# Redesigning a nanobody against a terminase small subunit

The target was the terminase small subunit of Lactobacillus mulieris.

Target sequence: MDIKLVPEQEEALKNYLQELLKTSLSTITSDNKPFVNRESIARYFGVSPTTITNWVKLGCPYIDIEGRKLYGKEAITKWLEEHTKKAL

Starting nanobody, numbered sequentially along the chain: DVQLVESGGGLVNPGGSLRLSCAASGRTSSIYINGWFRQAPGKEREFVVAILDGGQTLDAVSLEGRFTISRDNAKNTVYLQINSLRPEDTAVYYCASLLNWGGGPISIRKDMDYWGQGTLVTVSS

Co-folded model of the target and the binder:
Amino acid sequence: MDIKLVPEQEEALKNYLQELLKTSLSTITSDNKPFVNRESIARYFGVSPTTITNWVKLGCPYIDIEGRKLYGKEAITKWLEEHTKKAL
Amino acid sequence: DVQLVESGGGLVNPGGSLRLSCAASGRTSSIYINGWFRQAPGKEREFVVAILDGGQTLDAVSLEGRFTISRDNAKNTVYLQINSLRPEDTAVYYCASLLNWGGGPISIRKDMDYWGQGTLVTVSS
Repeated sequence: MDIKLVPEQEEALKNYLQELLKTSLSTITSDNKPFVNRESIARYFGVSPTTITNWVKLGCPYIDIEGRKLYGKEAITKWLEEHTKKAL
Repeated sequence: DVQLVESGGGLVNPGGSLRLSCAASGRTSSIYINGWFRQAPGKEREFVVAILDGGQTLDAVSLEGRFTISRDNAKNTVYLQINSLRPEDTAVYYCASLLNWGGGPISIRKDMDYWGQGTLVTVSS
């Protein structure tokens, strides 16, 4: 089956793919830092962003920078270890 | 307890550059965040830039990257490089530190433990 796009559709597809690539590169760069945004920290711990919000309600550490929250990978790992219910 | 002393302020022309220094003494090994703030006449003190224990830097979005923080651990000194100076950058610049992050939420604006005396930067109009 031949799929033929008119010029406007080809340009729109091209622009969409370029924006998708730009977004993906920005995500990769953000995830490599020790302190990252909510979406990135959720990916780091393998949980949903909603789970991160619930952790905050339970006292999970973050840095508030003028209304933006940054989450530290090491700090949250330590917080999780302290809040794990273990018979030790 | 940490003591912080800023230096390097002065009068500069628009478009110029200036480097401020913040020398730290006391329990400097406990410092988790070093930050720079400024207060222009008649305005609230505002956040400029910070550096975290691991070296990651955080800056105020409104300052468009003209402000760079760096740290020399051997000298216990933090620097603020200010480029492309504008008259609205005229302010007293303060360095500040946060010790021993206790594992709870932190507000950069509200939770700094120690402050220097400030150094005045004046950009001629």

All structures were computed, and every verdict on binding came from judging those modelled interfaces, not from measurement.

## Y32F+Q56R

We began with Y32F+Q56R, which came out far behind the starting design, our initial reference, in the prediction. Y32 in CDR1 had rested against target F35. Q56 in CDR2 had touched target K33 and F35 and hydrogen-bonded to the F35 backbone. The mutant could not be placed reliably. Arginine may have disrupted that bond or brought positive charge too near K33.

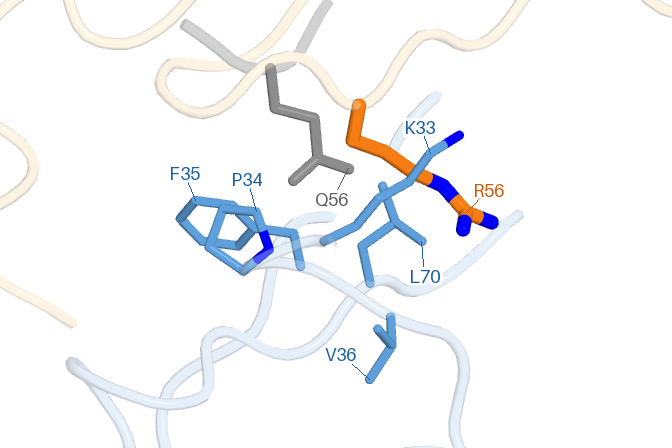
Q56R beside target K33, P34 and F35, with the old side chain gray, the new one orange and target residues blue. Only one of the repeated predictions is pictured each time, with dashes for its possible hydrogen bonds; the text follows the consensus of the predictions, so the two can differ.

## L52W+Q56Y

With L52W+Q56Y, predicted affinity was much lower. L52, also in CDR2, had lain against target F35 and I63, a hydrophobic surface suited to leucine. No dependable binding geometry emerged, perhaps because the new rings crowded this patch and displaced the glutamine's hydrogen bond.

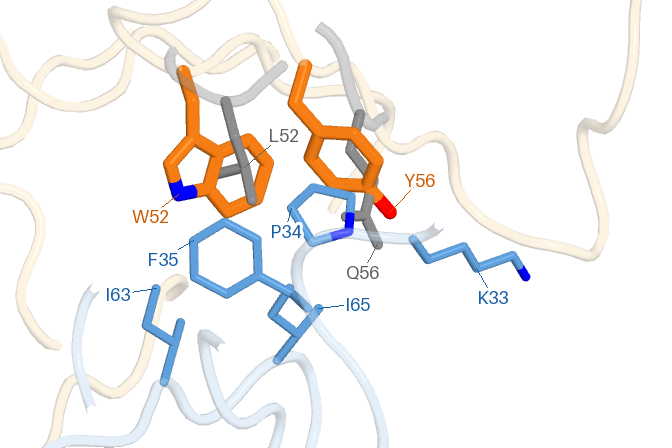
L52W+Q56Y near target K33, F35 and I63.

## L52M+I106V

L52M+I106V was a poorer predicted binder than the reference. I106 in CDR3 had touched target I63 while its backbone hydrogen-bonded to that of target Y62 and D64, much as neighbouring strands pair. Valine preserved the pairing but no longer reached I63, and M52 kept only F35. The lost hydrophobic contact may explain the decline.

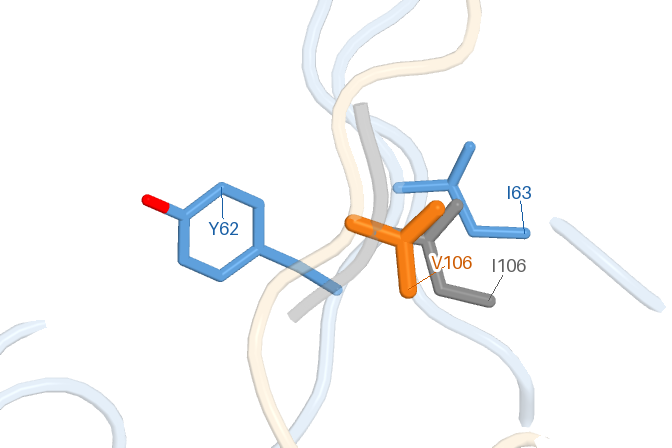
I106V beside target Y62 and I63.

## Y32W+L52P

Y32W+L52P was predicted to bind worse. Both original residues had met target F35, and the mutant had no trustworthy placement. Tryptophan needs more room and proline constrains the backbone, so either could have disturbed that patch.

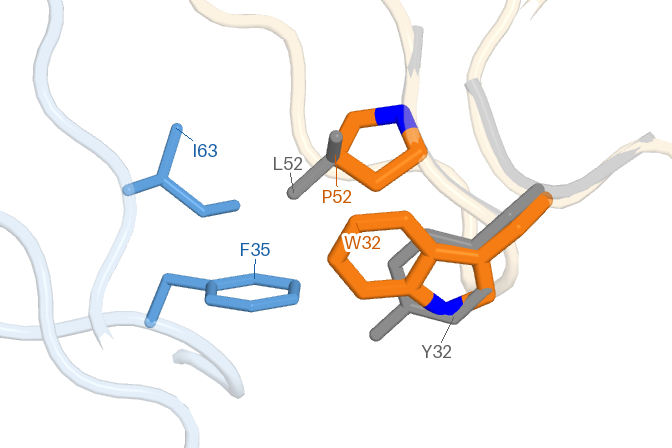
Y32W+L52P near target F35 and I63.

## Y32F+N100D

Y32F+N100D came out about level in the prediction, so the reference stayed. F32 kept target F35 and added I63, while the binder's W101 lost target Y62. Position 100 in CDR3 made no lasting contact either way. The tyrosine hydroxyl thus looked dispensable, which pointed to Q56R as the likelier problem in our first mutant.

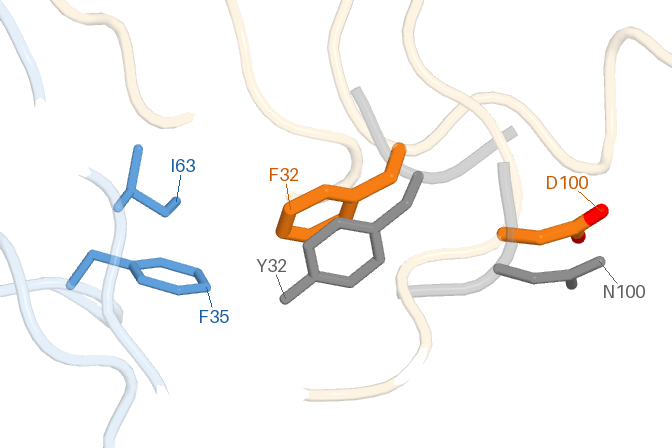
Y32F+N100D with target F35 and I63.

## L52S+I106P

Predicted affinity fell sharply with L52S+I106P, and the complex could not be modelled with confidence. Serine removed the hydrophobic bulk that had met target F35 and I63. Proline, lacking a backbone amide hydrogen, probably interfered with the pairing to target Y62 and D64.

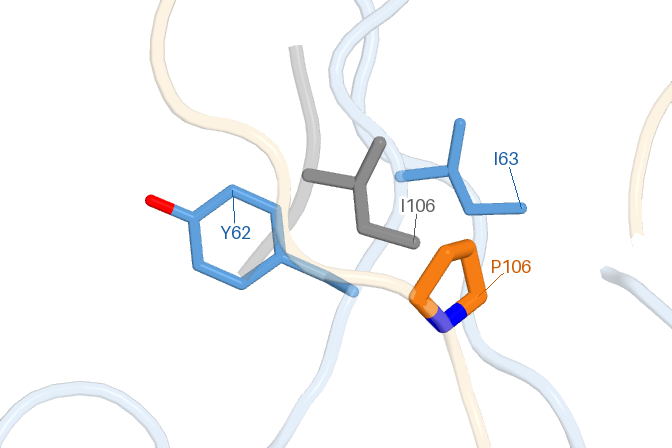
I106P laid onto the earlier design's pose, beside target Y62 and I63.

## G55D

G55D left predicted affinity essentially unchanged and was not retained. Neither glycine nor aspartate at this CDR2 position held a contact with the target. The binder's D53 came near the similarly charged target E74, with no evident net cost.

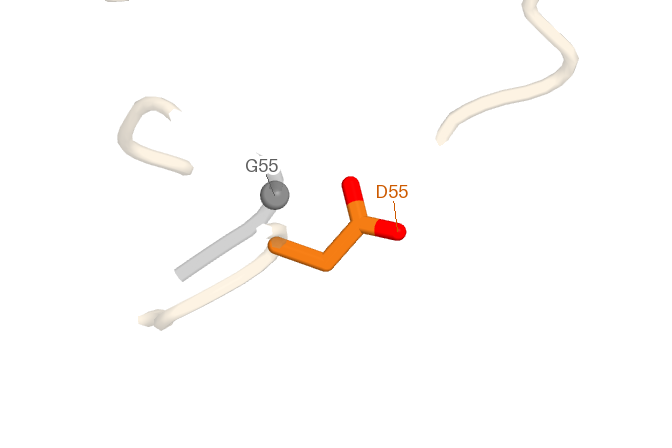
G55D, with no target residue close enough to be drawn.

## L52T+I106F

L52T+I106F came out behind in the prediction. Both original side chains had touched target I63, but the mutant's placement was too uncertain to trace new contacts. Threonine may have been too small and polar at 52, and phenylalanine's own effect could not be separated.

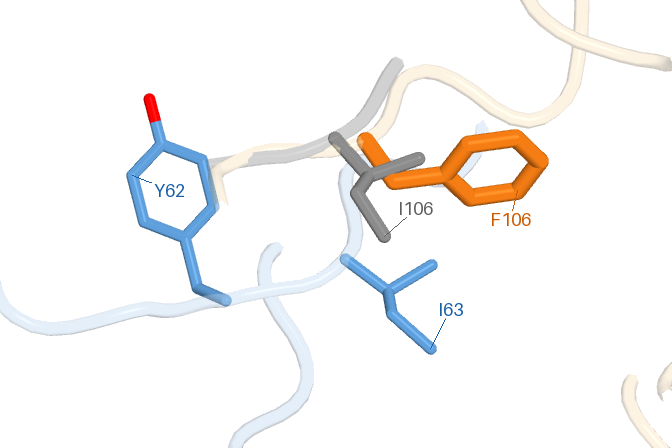
I106F next to target Y62 and I63.

## P105S+S107D

P105S+S107D was a better predicted binder and became the reference. In CDR3, P105 had simply leaned against target Y62. Serine kept that contact and added a hydrogen bond to the Y62 backbone. S107 had only grazed target D64, and aspartate now put like charges together, while the binder's W101 lost target Y62 and I63. The new hydrogen bond was the most plausible benefit, though the substitutions arrived together.

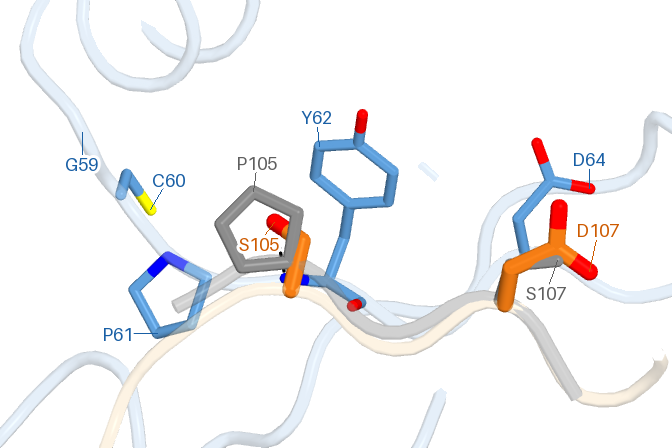
P105S+S107D alongside target P61, Y62 and D64.

## I106Y

On this new reference, I106Y was predicted to bind worse. Tyrosine maintained the backbone pairing with target Y62 and D64 but gave up isoleucine's contact with I63. Around it, the binder's Y32 and I33 gained target I63 and D107 settled against target D64, while L52 lost I63 and W101 lost target A75. This reshuffling offered no clear cause.

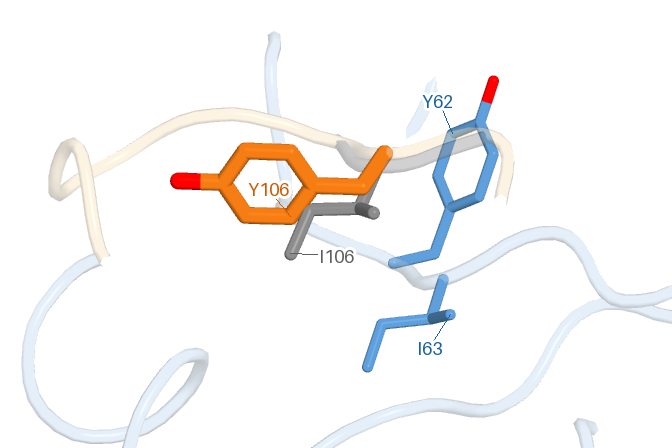
I106Y beside target Y62 and I63.

## L58Y+G104K

L58Y+G104K came out ahead in the prediction, and we carried both substitutions forward. Like leucine before it, Y58 in CDR2 lay against target I65 and L70, where a ring might cover more hydrophobic surface. K104 in CDR3 only skimmed target P61 and Y62, as glycine had. Elsewhere, the binder's Y32 gained target F35 and I33 gained target I63, which L52 lost. Neither substitution could be credited alone.

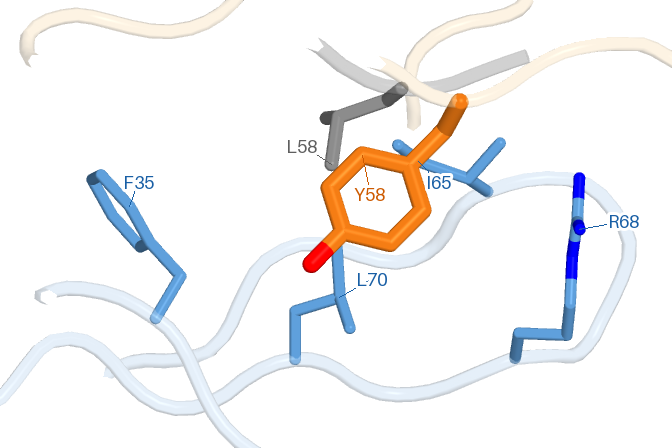
L58Y near target I65, R68 and L70.

## Y58L+S105P

Predicted affinity was lower for Y58L+S105P, which restored two starting residues. L58 still met target I65 and L70, but P105 lost the hydrogen bond to the target Y62 backbone, and the binder's I33 left target I63. Since K104 and D107 remained, this suggested that Y58, S105 or both mattered.

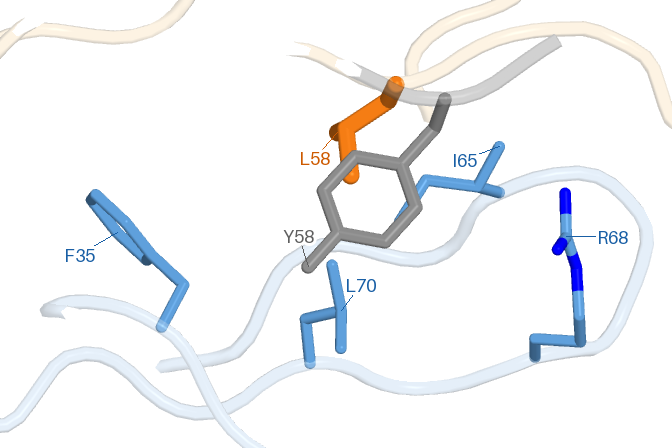
Y58L near target I65, R68 and L70.

## Y58W+D59F

Y58W+D59F was a much poorer predicted binder. W58 still touched target I65 and L70. Next door in CDR2, D59 had only brushed target E66, whereas F59 hydrogen-bonded through its backbone to target R68. These contacts did not explain the drop, though adjacent bulky rings may have fitted awkwardly.

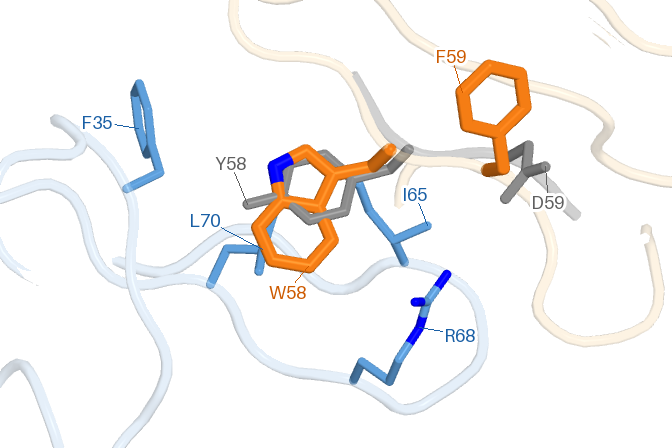
Y58W+D59F with target I65, R68 and L70.

## L52M+D59N

L52M+D59N fell behind the reference in the prediction. Methionine extended leucine's contact with target F35 to I63 and I65, and N59 made the backbone bond to target R68. More contacts were evidently not enough. Both replacements of D59 removed a negative charge near that arginine, a possible but unproven cost.

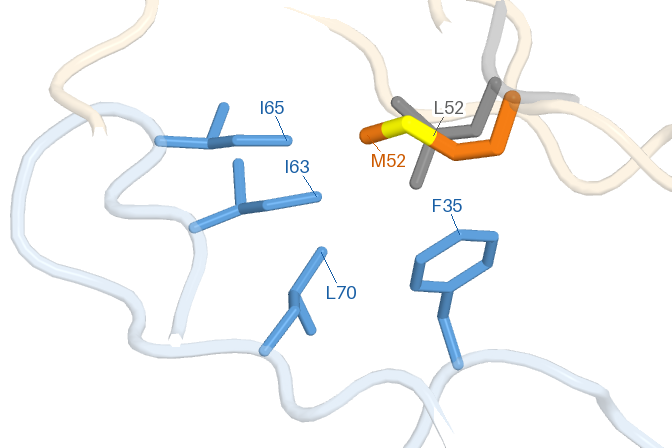
L52M among target F35, I63 and I65.

## I108R+R109Y

I108R+R109Y was predicted to bind far worse. I108 in CDR3 had paired its backbone with target D64 and laid its side chain against target I65, while R109 had held no stable contact. The mutant found no convincing placement, plausibly because a charged side chain suited I65 poorly.

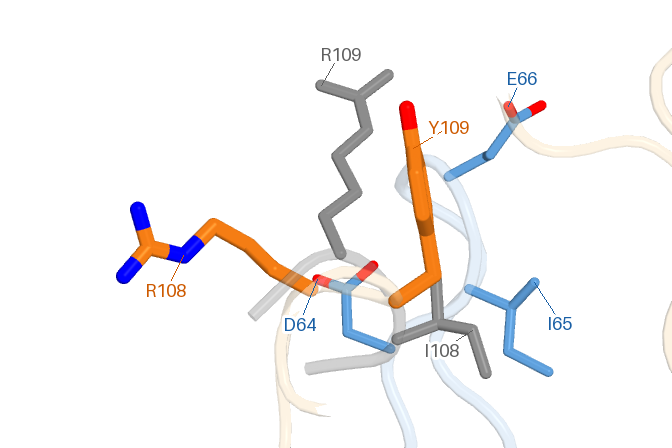
I108R+R109Y near target D64, I65 and E66.

## G103A+I108Q

For G103A+I108Q, predicted affinity was also much lower. Q108 kept the backbone pairing and the contact with target I65, and even added a hydrogen bond to target E66. Position 103 in CDR3 stayed peripheral, its slight contacts moving from target G59 and P61 to P61 and W79. A polar amide may have been a poor partner for I65, or the loop may have needed glycine's flexibility.

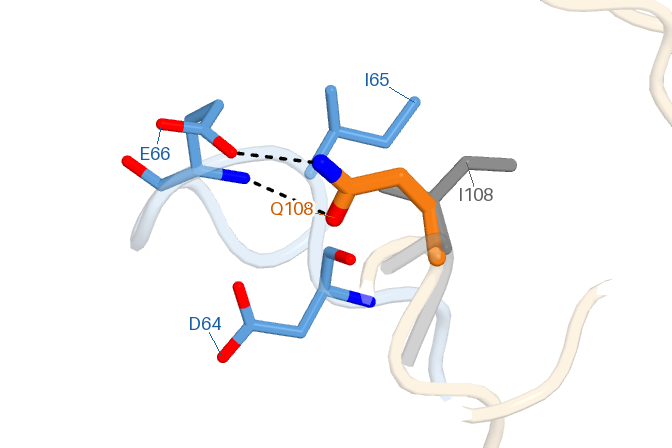
I108Q beside target D64, I65 and E66.

## Q56D+R109Y

Q56D+R109Y came out far behind in the prediction. Q56 had spanned target K33, P34 and F35, but the shorter aspartate touched only K33 and lost the hydrogen bond to the F35 backbone. Y109 gained contact and a hydrogen bond with target E66. The losses at 56 offered a likely explanation, although removing a positive charge near E66 might also have hurt.

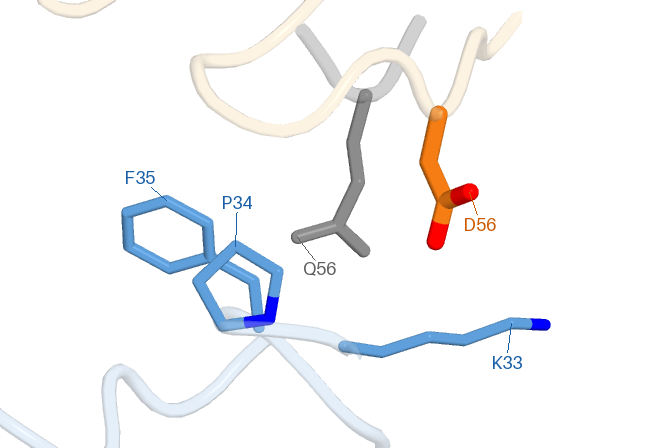
Q56D beside target K33, P34 and F35.

## I106Y

I106Y, now on the reference carrying Y58 and K104, was a better predicted binder and became the new reference. As before, tyrosine kept the backbone pairing with target Y62 and D64, gave up I63, and brought the binder's D107 against D64. This time no contacts were lost elsewhere. The contacts did not fully explain the reversal, but the substitution's value appeared to depend on the rest of the binder.

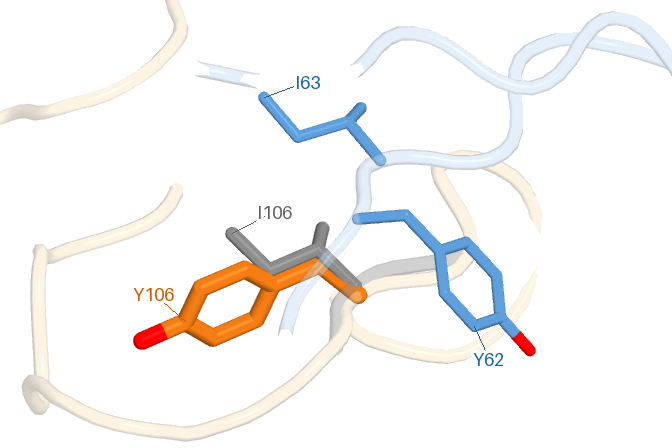
I106Y beside target Y62 and I63.

## L52I+D107Y

L52I+D107Y was predicted to bind worse. Isoleucine met target F35 and I63 just as leucine had. Y107 removed the like-charge pairing with target D64, stayed against that residue, and added contact and a hydrogen bond with target Y62. These seemingly helpful changes left the decline unexplained, although isoleucine's different branching may have fitted less well.

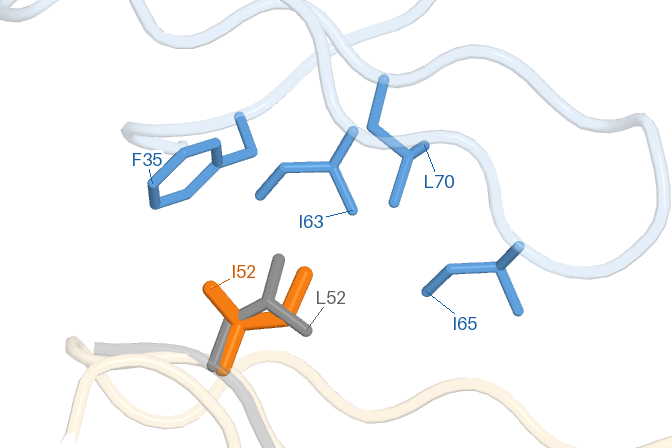
L52I near target F35, I63 and I65.

## What this target wants

The best design carried L58Y+G104K+P105S+I106Y+S107D. It was a far better predicted binder than the start, with an interface modelled at moderate confidence.

Final sequence: DVQLVESGGGLVNPGGSLRLSCAASGRTSSIYINGWFRQAPGKEREFVVAILDGGQTYDAVSLEGRFTISRDNAKNTVYLQINSLRPEDTAVYYCASLLNWGGKSYDIRKDMDYWGQGTLVTVSS

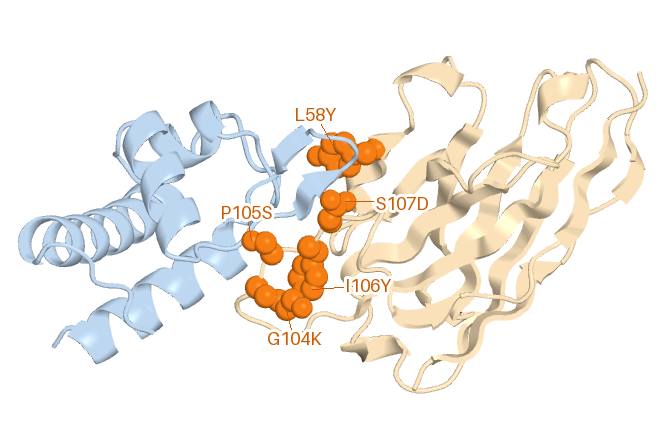
The final complex, with the target pale blue, the binder pale orange and side chains that differ from the start as orange spheres.

The predictions favored a CDR3 whose backbone paired with target Y62 and D64 through positions 106 and 108. They favored serine at 105 to hydrogen-bond with Y62, and hydrophobic isoleucine at 108 against target I65. Tyrosine at 106 helped only once Y58 and K104 were present, and D107 was tolerated despite the neighbouring target D64.

The favored designs also covered the target's hydrophobic surface. The binder's aromatic Y32 and aliphatic L52 met target F35 and I63, with I33 joining at I63. Framework F47 lay against target I65 and E66, and Y58 against target I65 and L70. At the edges, Q56 supplied a neutral amide suited to bonding with the target F35 backbone, D59 bonded through its backbone to target R68, and R109 touched target E66.

The predictions disfavored replacing L52, Q56 or D59, proline at 106, polar or charged side chains at 108, and tyrosine at 109. Those warnings all came from paired substitutions, so individual blame remained uncertain, and extra contacts alone did not ensure higher predicted affinity.